User: The target is a phage tail assembly chaperone from unclassified Roseateles, and the binder is an antibody Fv. All structures and binding effects here are modelled in silico and scored by a computer; none is measured. Residues are numbered sequentially along each chain.

Target: MNKDQAPPIAFILGAALMNFTWTVNVPVPGQDQYQFAKLPLEFVQVDQAQLDKFRGIGLAEGEALPSDADIVRRVVVGWPDLKNAAGEPVPFSPEALEQLMLAPIVRSAIVATYMAAMSGGAARKNG
Starting binder: VH: EVQLVESGGGLVQPGGSLRLSCAASGFIFGLSEYHWVRQAPGKGLEWVGALDITGQTGYNSNLKSRFTISRDTSKNTVYLQMNSLRAEDTAVYYCARQNGGYREDSFDYWGQGTLVTVSS VL: DIQMTQSPSSLSASVGDRVTITCRASESVLSFLSWYQQKPGKAPKLLIYNANSLQSGVPSRFSGSGSGTDFTLTISSLQPEDFATYYCKQDYRTPVTFGQGTKVEIK

Backbone model:
Amino acid sequence: MNKDQAPPIAFILGAALMNFTWTVNVPVPGQDQYQFAKLPLEFVQVDQAQLDKFRGIGLAEGEALPSDADIVRRVVVGWPDLKNAAGEPVPFSPEALEQLMLAPIVRSAIVATYMAAMSGGAARKNG
Amino acid sequence: EVQLVESGGGLVQPGGSLRLSCAASGFIFGLSEYHWVRQAPGKGLEWVGALDITGQTGYNSNLKSRFTISRDTSKNTVYLQMNSLRAEDTAVYYCARQNGGYREDSFDYWGQGTLVTVSS
Amino acid sequence: DIQMTQSPSSLSASVGDRVTITCRASESVLSFLSWYQQKPGKAPKLLIYNANSLQSGVPSRFSGSGSGTDFTLTISSLQPEDFATYYCKQDYRTPVTFGQGTKVEIK
Repeated sequence: MNKDQAPPIAFILGAALMNFTWTVNVPVPGQDQYQFAKLPLEFVQVDQAQLDKFRGIGLAEGEALPSDADIVRRVVVGWPDLKNAAGEPVPFSPEALEQLMLAPIVRSAIVATYMAAMSGGAARKNG
Repeated sequence: EVQLVESGGGLVQPGGSLRLSCAASGFIFGLSEYHWVRQAPGKGLEWVGALDITGQTGYNSNLKSRFTISRDTSKNTVYLQMNSLRAEDTAVYYCARQNGGYREDSFDYWGQGTLVTVSS
Repeated sequence: DIQMTQSPSSLSASVGDRVTITCRASESVLSFLSWYQQKPGKAPKLLIYNANSLQSGVPSRFSGSGSGTDFTLTISSLQPEDFATYYCKQDYRTPVTFGQGTKVEIK
């Protein structure tokens, strides 16, 4: 009976952060102009310290800034609706995620969307 | 209460320019996409363009060279800059929001619209 | 560009009738399809999102079905307030495109 209901809205103090699904607008080739296609992804939330490190804040001395690919691997845990060129569903897997990320512009779009969603949409890019 | 309020419409001559505003309130401004949609008198709906949560913009190909969408997050406002206006740009211009969440992926709130008339 | 074709362009119906409006996309839009109602002089109002999800506050006589390229809006028992123009919209891929509209009139 309860499996078809939306998750509870109430937040419990001290509970683990819930995963969320958010749509990424991924750049794709168009005829005369740049186009965007929707790509819903399931993300984990990270704590503020990790989020700061994605921005280059709080890195240890000598610690490298995470790449876009590093961030995607850390935060993307699924997708509800991905199909290949033949129209077939592509189940989530680490291997499929690597194939999705082959294009740097796709990684960049995913990271930009995640960072915007986690910060409440504050104007990080053009504010 | 969620509100979108368009303003800046009016009468303008061909070749002129006009900037429309969409003031948003009652929700987190930065977690929504904003779309401009126009409707010529007696006609259907035509998408003009959009600005997403990352600041990316997309436009109807016929309008790309003449129209620009921007935002001012400090004012919770989205803008449509329209240049080189033509008679066929005469329409009511609506602002609509799209929540970026997967399950809320639609134009759930629209403003009242603002009329733009391009006439000699 | 993905073109959306609605059928019929107009129809006449009586209160209590079952009304079916179809929308066909020129290529798959998955479930990124929504339905809107518009009355003269008013902004469009969202009825159905994600192909088949009923928007809050919309009467249950409205329902949506389909996925991919073929979609249907159904009004199970037409009411006086339902005489309006109806639009489908895809937003899977830009440019966002609407169907041409279906005007539902009193018979």

The first step changes CDR-H3, the third binding loop of the heavy chain. Say whether tyrosine in place of heavy-chain Asp105 hurts or helps the predicted binding to the target.

Reply: Neither, by the prediction: the mutation ranks level with the start, which stays the current lead. Asp105 sits against the target's Lys38 and forms a salt bridge with it. Tyr105 still touches Lys38 and adds contact and a hydrogen bond with the target's Thr23, but its salt bridge is gone, and so is the one from light-chain Asp91 to Lys38. The new polar and aromatic contacts may roughly offset the lost charge pairing.

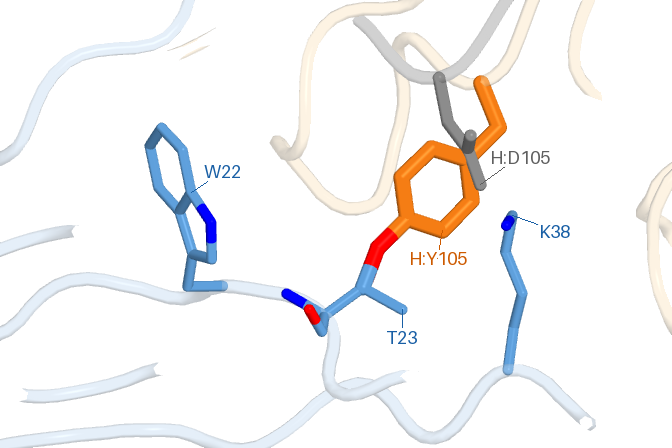
Close-up of tyrosine in place of heavy-chain Asp105, with the old side chain in gray, the new one in orange and the target's Trp22, Thr23 and Lys38 in blue. Here and below, any dashes link polar atoms that lie close in one sampled model; only those that persist from model to model count as bonds in the text.

User: The next step is in CDR-L3 of the light chain. Tell me if isoleucine in place of light-chain Arg93 compromises binding.

Reply: It doesn't; it is predicted to strengthen it, and this variant becomes the current lead. Arg93 lies along the target's Gln35. Ile93 keeps that contact and also reaches the target's Val28 and Ala37. Elsewhere, heavy-chain Glu33 gains a salt bridge with Lys38, while light-chain Asp1 loses its hydrogen bond to Gln35 and Asp91 its salt bridge with Lys38. A likely reason for the gain is that a greasy side chain suits Val28 and Ala37 better than a charged one.

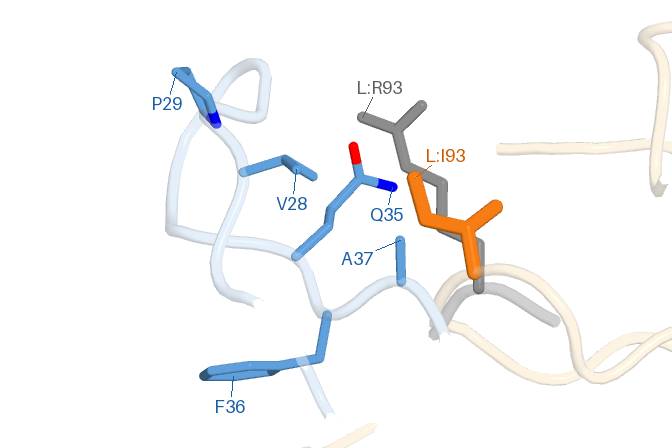
Close-up of isoleucine in place of light-chain Arg93, near the target's Val28, Pro29, Gln35, Phe36 and Ala37.

User: Now three mutations arrive together in CDR-H3: glutamate in place of heavy-chain Gln98, glutamate in place of Gly101 and glycine in place of Arg103. Rate the set as positive, negative or null for predicted affinity.

Reply: Null, most likely, so the current lead stands. Gln98 has only slight contact with Lys38, whereas Glu98 forms a salt bridge with it. Gly101 grazes the target's Thr21 and Trp22, and Glu101 lies more firmly against Trp22. Arg103 pairs with the target's Asp4, and Gly103 has no lasting contact. Heavy-chain Glu33 also loses its salt bridge with Lys38. Charge pairs are both won and lost, which may be why the total barely moves.

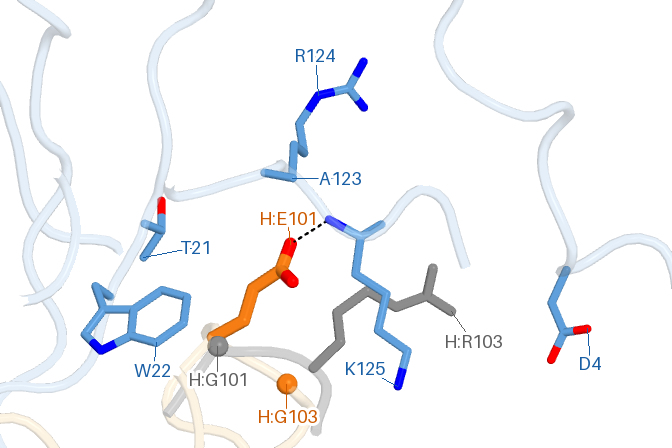
Close-up of glutamate in place of heavy-chain Gly101 and glycine in place of heavy-chain Arg103, near target residues including Asp4, Thr21 and Trp22.

User: The next step spans three loops: tyrosine in place of heavy-chain Gln56 in CDR-H2, threonine in place of heavy-chain Gly100 in CDR-H3, and leucine in place of light-chain Pro95 in CDR-L3. Can you tell me whether predicted binding gets worse or better with this variant?

Reply: Worse, most likely, and by a wide margin; the current lead is unchanged. In that lead, Gln56 rests on the target's Phe36, Gly100 shares a backbone-to-backbone hydrogen bond with Thr23, and Pro95 only skims Gln35. For the variant, the model doesn't settle on a trustworthy placement, so there are no new contacts to interpret. Nothing shows which of the three mutations is responsible.

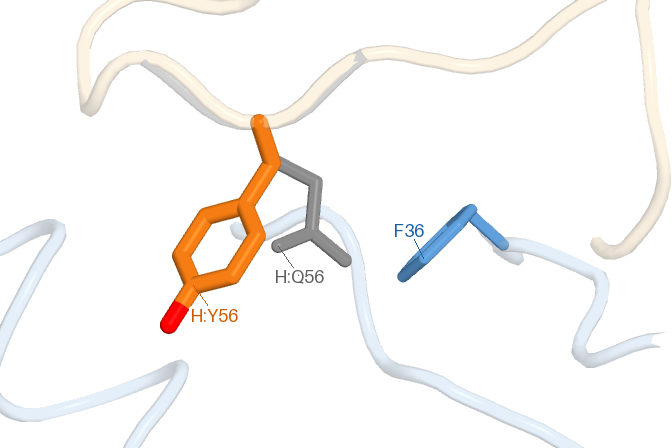
Close-up of tyrosine in place of heavy-chain Gln56, with the variant laid onto the earlier design's pose near the target's Phe36.

User: Next come glutamine in place of heavy-chain Gly30 in CDR-H1, with tryptophan in place of Gly100 and leucine in place of Tyr102 in CDR-H3. Does this trio render the binder less effective at binding the target?

Reply: Yes, less effective, by the prediction, and the current lead stays. Position 30 has only marginal contact before and after, shifting from the target's Gly121 to Ala123. Trp100 gains contact with Trp22, but the backbone hydrogen bond that Gly100 makes with Thr23 disappears. Tyr102 touches Thr21, Pro40 and Pro80, while Leu102 keeps only Thr21. Those losses may outweigh the added aromatic contact, though the step can't separate the three mutations.

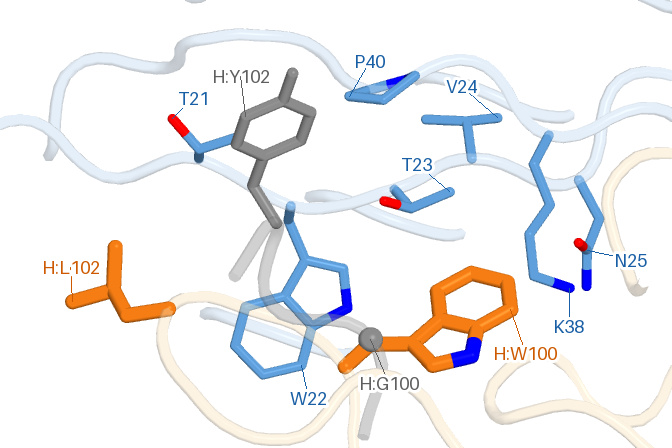
Close-up of tryptophan in place of heavy-chain Gly100 and leucine in place of heavy-chain Tyr102, near target residues including Thr21, Trp22, Thr23 and Pro40.

User: Then a single mutation in CDR-H3. After phenylalanine in place of heavy-chain Arg103, is the predicted binding going down?

Reply: No, it is expected to stay level, and the current lead is kept. Arg103 contacts the target's Asp4 and forms a salt bridge with it; Phe103 finds no stable partner on the target. Losing the pair at so little predicted cost suggests that the bond to Asp4 contributes little in this pose. The earlier trio with Gly103, which also removes it, ranks level too.

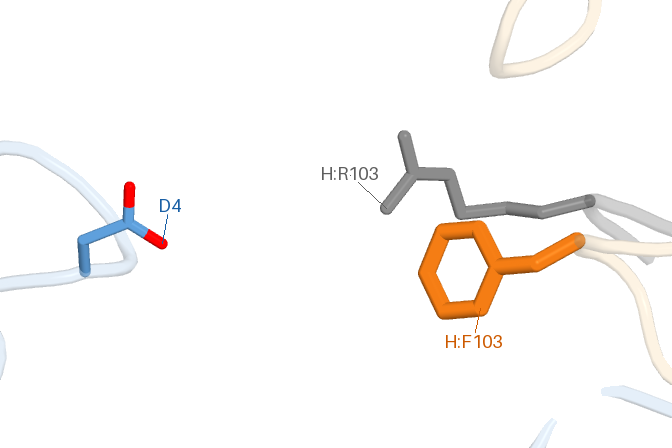
Close-up of phenylalanine in place of heavy-chain Arg103, near the target's Asp4.

User: Three mutations in CDR-H3 follow: glutamate in place of heavy-chain Gln98, asparagine in place of Gly100 and glycine in place of Tyr102. Say whether the set hurts or helps the predicted binding.

Reply: It helps, by the prediction, and all three mutations carry forward in a new current lead, alongside light-chain Ile93. Glu98 forms a salt bridge with Lys38. Asn100 keeps the backbone pairing with Thr23 and adds contact with Trp22 and Thr23. Gly102 gives up Tyr102's contacts with Pro40 and Pro80 but gains a backbone-to-backbone hydrogen bond with Thr21. Neighboring Arg103 now touches both prolines and forms a salt bridge with the target's Asp81. Better charge pairing and polar contact may explain the gain, but credit belongs to the set, not to any one member.

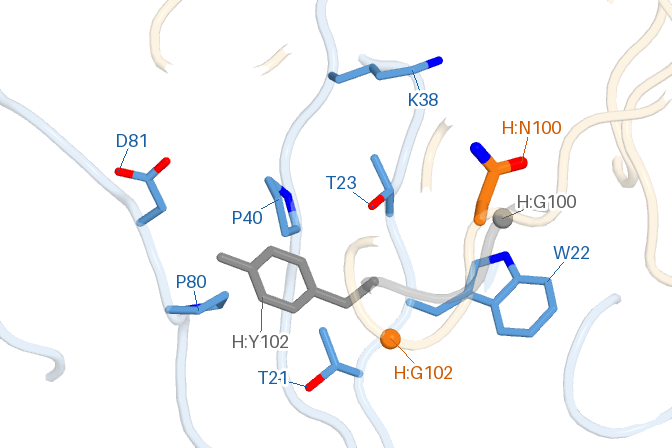
Close-up of asparagine in place of heavy-chain Gly100 and glycine in place of heavy-chain Tyr102, near target residues including Trp22, Thr23, Pro40, Pro80 and Asp81.

User: The next step is in CDR-H2. Tell me if arginine in place of heavy-chain Asp52 compromises binding.

Reply: Yes, binding is predicted to be compromised, so the current lead stays. Asp52 makes a hydrogen bond to the target's Asn25. Arg52 lies against Asn25 and Phe36 instead, and its positive charge comes close to that of Lys38. The whole pose shifts, and heavy-chain Ile53 loses its contact with Trp22 and Ala117. Repulsion between like charges is a plausible cause, and here the mutation stands alone.

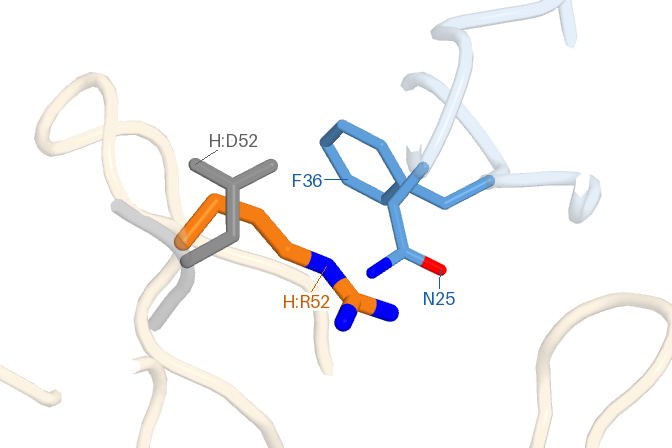
Close-up of arginine in place of heavy-chain Asp52, with the old binder laid onto the new pose near the target's Asn25 and Phe36.

User: Back in CDR-H3, rate serine in place of heavy-chain Gly101 as positive, negative or null for predicted affinity.

Reply: Null, most likely, and the current lead doesn't change. Gly101 makes slight contact with Thr21 and Trp22, and Ser101 sits more closely on Trp22. Nearby, heavy-chain Glu104 gains a salt bridge with the target's Lys3, while Asn100 loses its side-chain contact with Thr23. These small changes may cancel out.

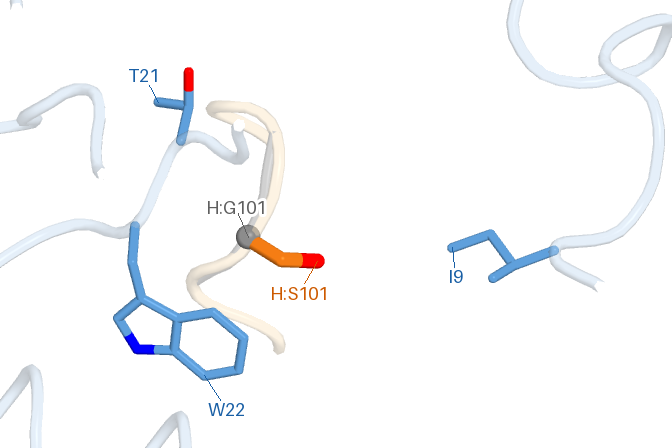
Close-up of serine in place of heavy-chain Gly101, near the target's Ile9, Thr21 and Trp22.

User: Now leucine in place of heavy-chain Gln56 in CDR-H2, glycine in place of light-chain Leu30 in CDR-L1, and leucine in place of light-chain Ile93 in CDR-L3. Does predicted binding get worse or better with this variant?

Reply: Most likely neither, and the current lead remains. Leu56 still rests on Phe36, as Gln56 does, and Leu93 keeps Ile93's contacts with Gln35 and Ala37. Gly30 loses Leu30's contact with the target's Lys83, and heavy-chain Arg103 loses its salt bridge with Asp81. Leucine and isoleucine are similar in size and greasiness, which may be why position 93 accepts the swap.

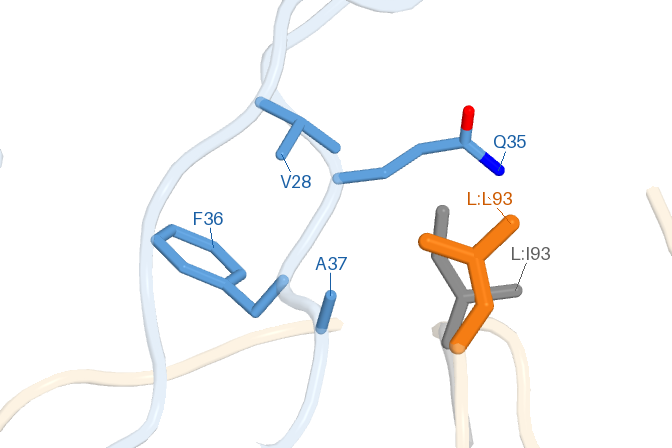
Close-up of leucine in place of light-chain Ile93, near the target's Val28, Gln35, Phe36 and Ala37.

User: The next set is glycine in place of heavy-chain Asn100 and glutamate in place of heavy-chain Gly101, both in CDR-H3, with tryptophan in place of light-chain Tyr92 in CDR-L3. Does it render the binder less effective at binding the target?

Reply: Yes, less effective, by the prediction, so the current lead holds. Gly100 keeps one backbone hydrogen bond with Thr23 but loses Asn100's contacts with Trp22 and Thr23. Glu101 sits on Trp22, and Trp92 adds contact with Ala37 while keeping Tyr92's backbone bond to Lys38. The missing asparagine contacts are the clearest loss, though the mutations come together and none can be blamed alone.

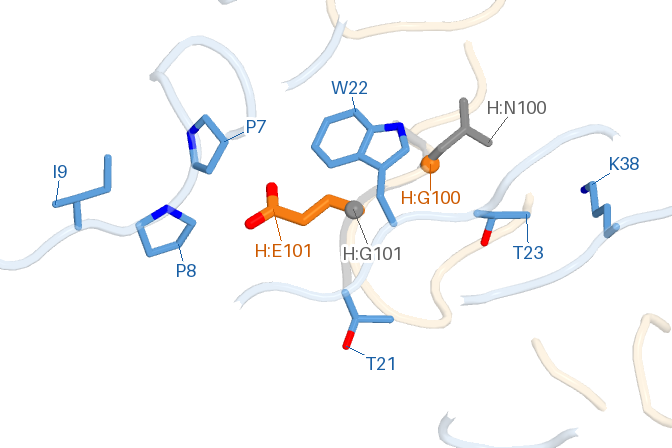
Close-up of glycine in place of heavy-chain Asn100 and glutamate in place of heavy-chain Gly101, near target residues including Thr21, Trp22, Thr23 and Lys38.

User: Position 101 again, on its own this time. After alanine in place of heavy-chain Gly101, is the predicted binding going down?

Reply: No, it is expected to stay level, and the current lead is unchanged. Ala101 touches Trp22 more firmly than Gly101 does, with no other notable difference. As with Ser101, one small side chain here seems to add too little contact to matter.

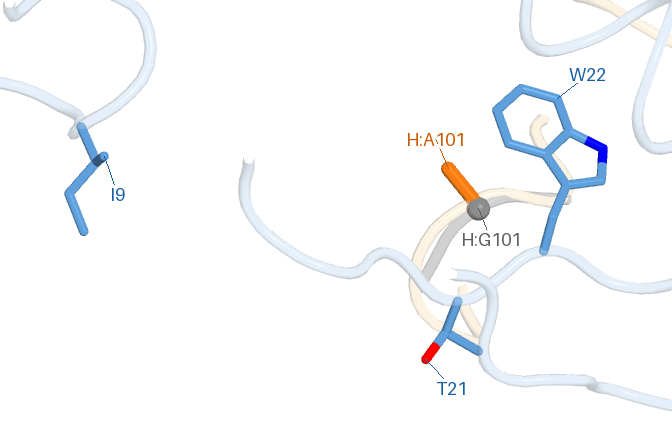
Close-up of alanine in place of heavy-chain Gly101, near the target's Ile9, Thr21 and Trp22.

User: In CDR-H2, say whether valine in place of heavy-chain Thr54 hurts or helps the predicted binding.

Reply: Neither, by the prediction, and the current lead stays. Thr54 touches the target's Ala112 and Thr113, while Val54 keeps only Ala112. Heavy-chain Gln56 gains a side-chain hydrogen bond to the backbone of Asn25, but Ile53 loses contact with Ala117 and Asn100 with Thr23. Valine is close to threonine in size, which may help this position tolerate it.

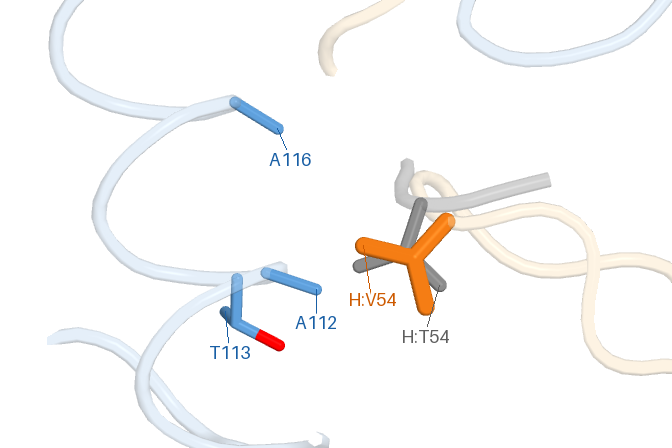
Close-up of valine in place of heavy-chain Thr54, near the target's Ala112, Thr113 and Ala116.

User: Next, serine in place of heavy-chain Glu104 in CDR-H3, serine in place of light-chain Leu30 in CDR-L1, and arginine in place of light-chain Ile93 in CDR-L3. Tell me if the set compromises binding.

Reply: Yes, binding is predicted to be compromised, and the current lead remains. Glu104 lies against Lys3, and Ser104 loses that contact. Ser30 has only a trace of Leu30's contact with Lys83. Arg93 still touches Gln35 and Ala37 and even gains a hydrogen bond to Gln35. The weaker contacts with the two lysines may contribute, as may the return of a charge at position 93, but the step doesn't separate them.

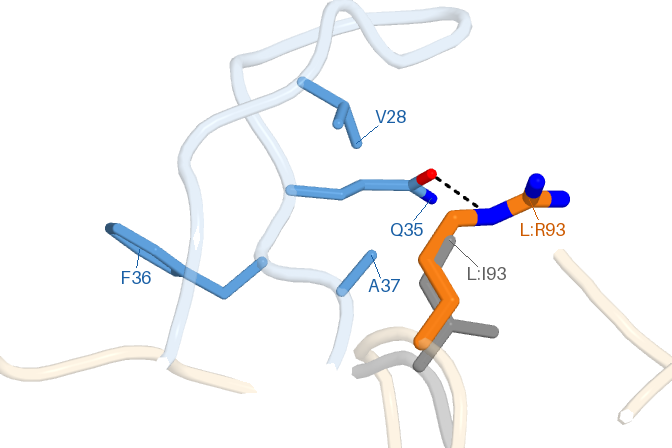
Close-up of arginine in place of light-chain Ile93, near the target's Val28, Gln35, Phe36 and Ala37.

User: Now phenylalanine in place of heavy-chain Ile28 in CDR-H1, tryptophan in place of Ile53 in CDR-H2 and isoleucine in place of Gly101 in CDR-H3. Rate the trio as positive, negative or null for predicted affinity.

Reply: Negative, most likely, and strongly so; the current lead stays. Phe28 gains contact with the target's Gly120, and Ile101 with Trp22. Trp53 keeps Trp22 and gains Thr23 and Thr113, including a hydrogen bond to Thr113, but gives up Ile53's contacts with Ala116 and Ala117. Leu31, Thr54 and Asn100 each lose a contact as well. The added bulk may disturb the neighboring contacts, though the listed losses look modest for so large a drop, and the culprit isn't isolated.

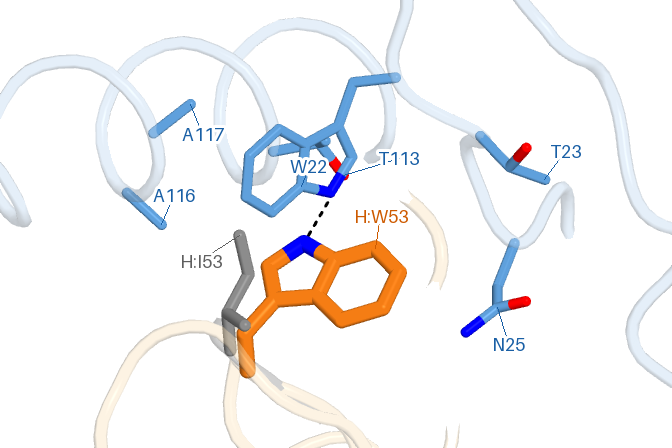
Close-up of tryptophan in place of heavy-chain Ile53, near target residues including Trp22, Thr113, Ala116 and Ala117.

User: Position 53 alone, then. Does predicted binding get worse or better with methionine in place of heavy-chain Ile53?

Reply: Most likely neither, so the current lead is kept. Met53 holds the same three contacts as Ile53: Trp22, Ala116 and Ala117. Gln56 gains a hydrogen bond to the backbone of Asn25, and heavy-chain Lys64 gains contact with Gln33. Both side chains are greasy and moderate in size, which probably explains the tie.

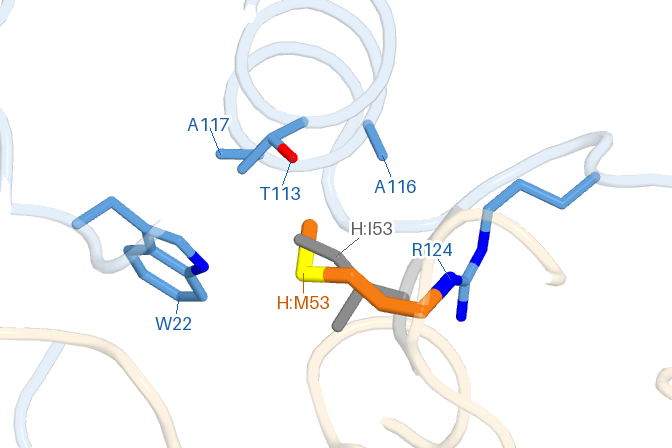
Close-up of methionine in place of heavy-chain Ile53, near target residues including Trp22, Ala116 and Ala117.

User: Which design is the overall best, and how does it compare with the start?

Reply: It is the starting binder with four mutations: isoleucine in place of light-chain Arg93, and, in the heavy chain, glutamate in place of Gln98, asparagine in place of Gly100 and glycine in place of Tyr102. It is predicted to bind far better than the start.

Best design: VH: EVQLVESGGGLVQPGGSLRLSCAASGFIFGLSEYHWVRQAPGKGLEWVGALDITGQTGYNSNLKSRFTISRDTSKNTVYLQMNSLRAEDTAVYYCARENNGGREDSFDYWGQGTLVTVSS VL: DIQMTQSPSSLSASVGDRVTITCRASESVLSFLSWYQQKPGKAPKLLIYNANSLQSGVPSRFSGSGSGTDFTLTISSLQPEDFATYYCKQDYITPVTFGQGTKVEIK

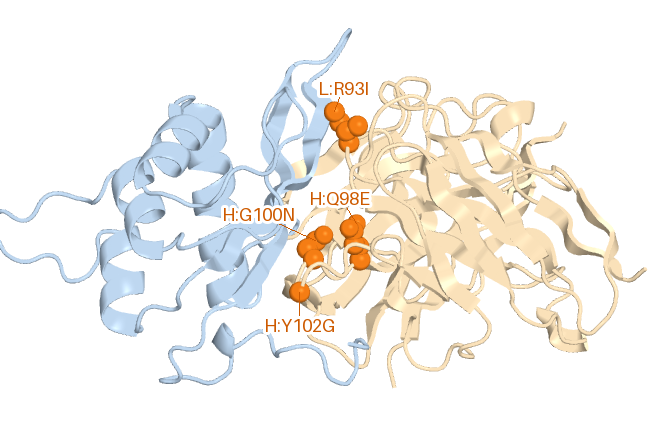
The whole final complex, with the target in pale blue, the binder in pale orange and the side chains that differ from the start as orange spheres.

User: So what does this target want from a binder?

Reply: The predictions favor negative charge around the target's Lys38. Glu98 supplies it in the best design, although its gain comes as part of a set. Heavy-chain Asp105 helps too but isn't essential, since tyrosine ranks level there. Arginine at heavy-chain position 52 is best avoided: on its own it lowers predicted binding, while Asp52 bonds to Asn25.

Beside Gln35 and Ala37, light-chain position 93 favors a greasy, medium-sized side chain. Isoleucine beats arginine in a direct swap, and leucine looks acceptable within a level set. Heavy-chain position 53, facing Trp22, Ala116 and Ala117, takes isoleucine or methionine equally well; tryptophan appears only in a strongly unfavorable set, so it is a risk rather than a proven fault.

Along Thr21 and Thr23, the predictions favor a CDR-H3 that keeps its backbone hydrogen bonds. Asn100 with Gly102 does this in the best design, while sets placing threonine, tryptophan or glycine at position 100 in the lead of the time all rank lower, with their partners sharing the doubt. Position 101 tolerates glycine, serine or alanine; glutamate and isoleucine there have been tried only in groups, with level to much worse results. Position 54 accepts threonine or valine.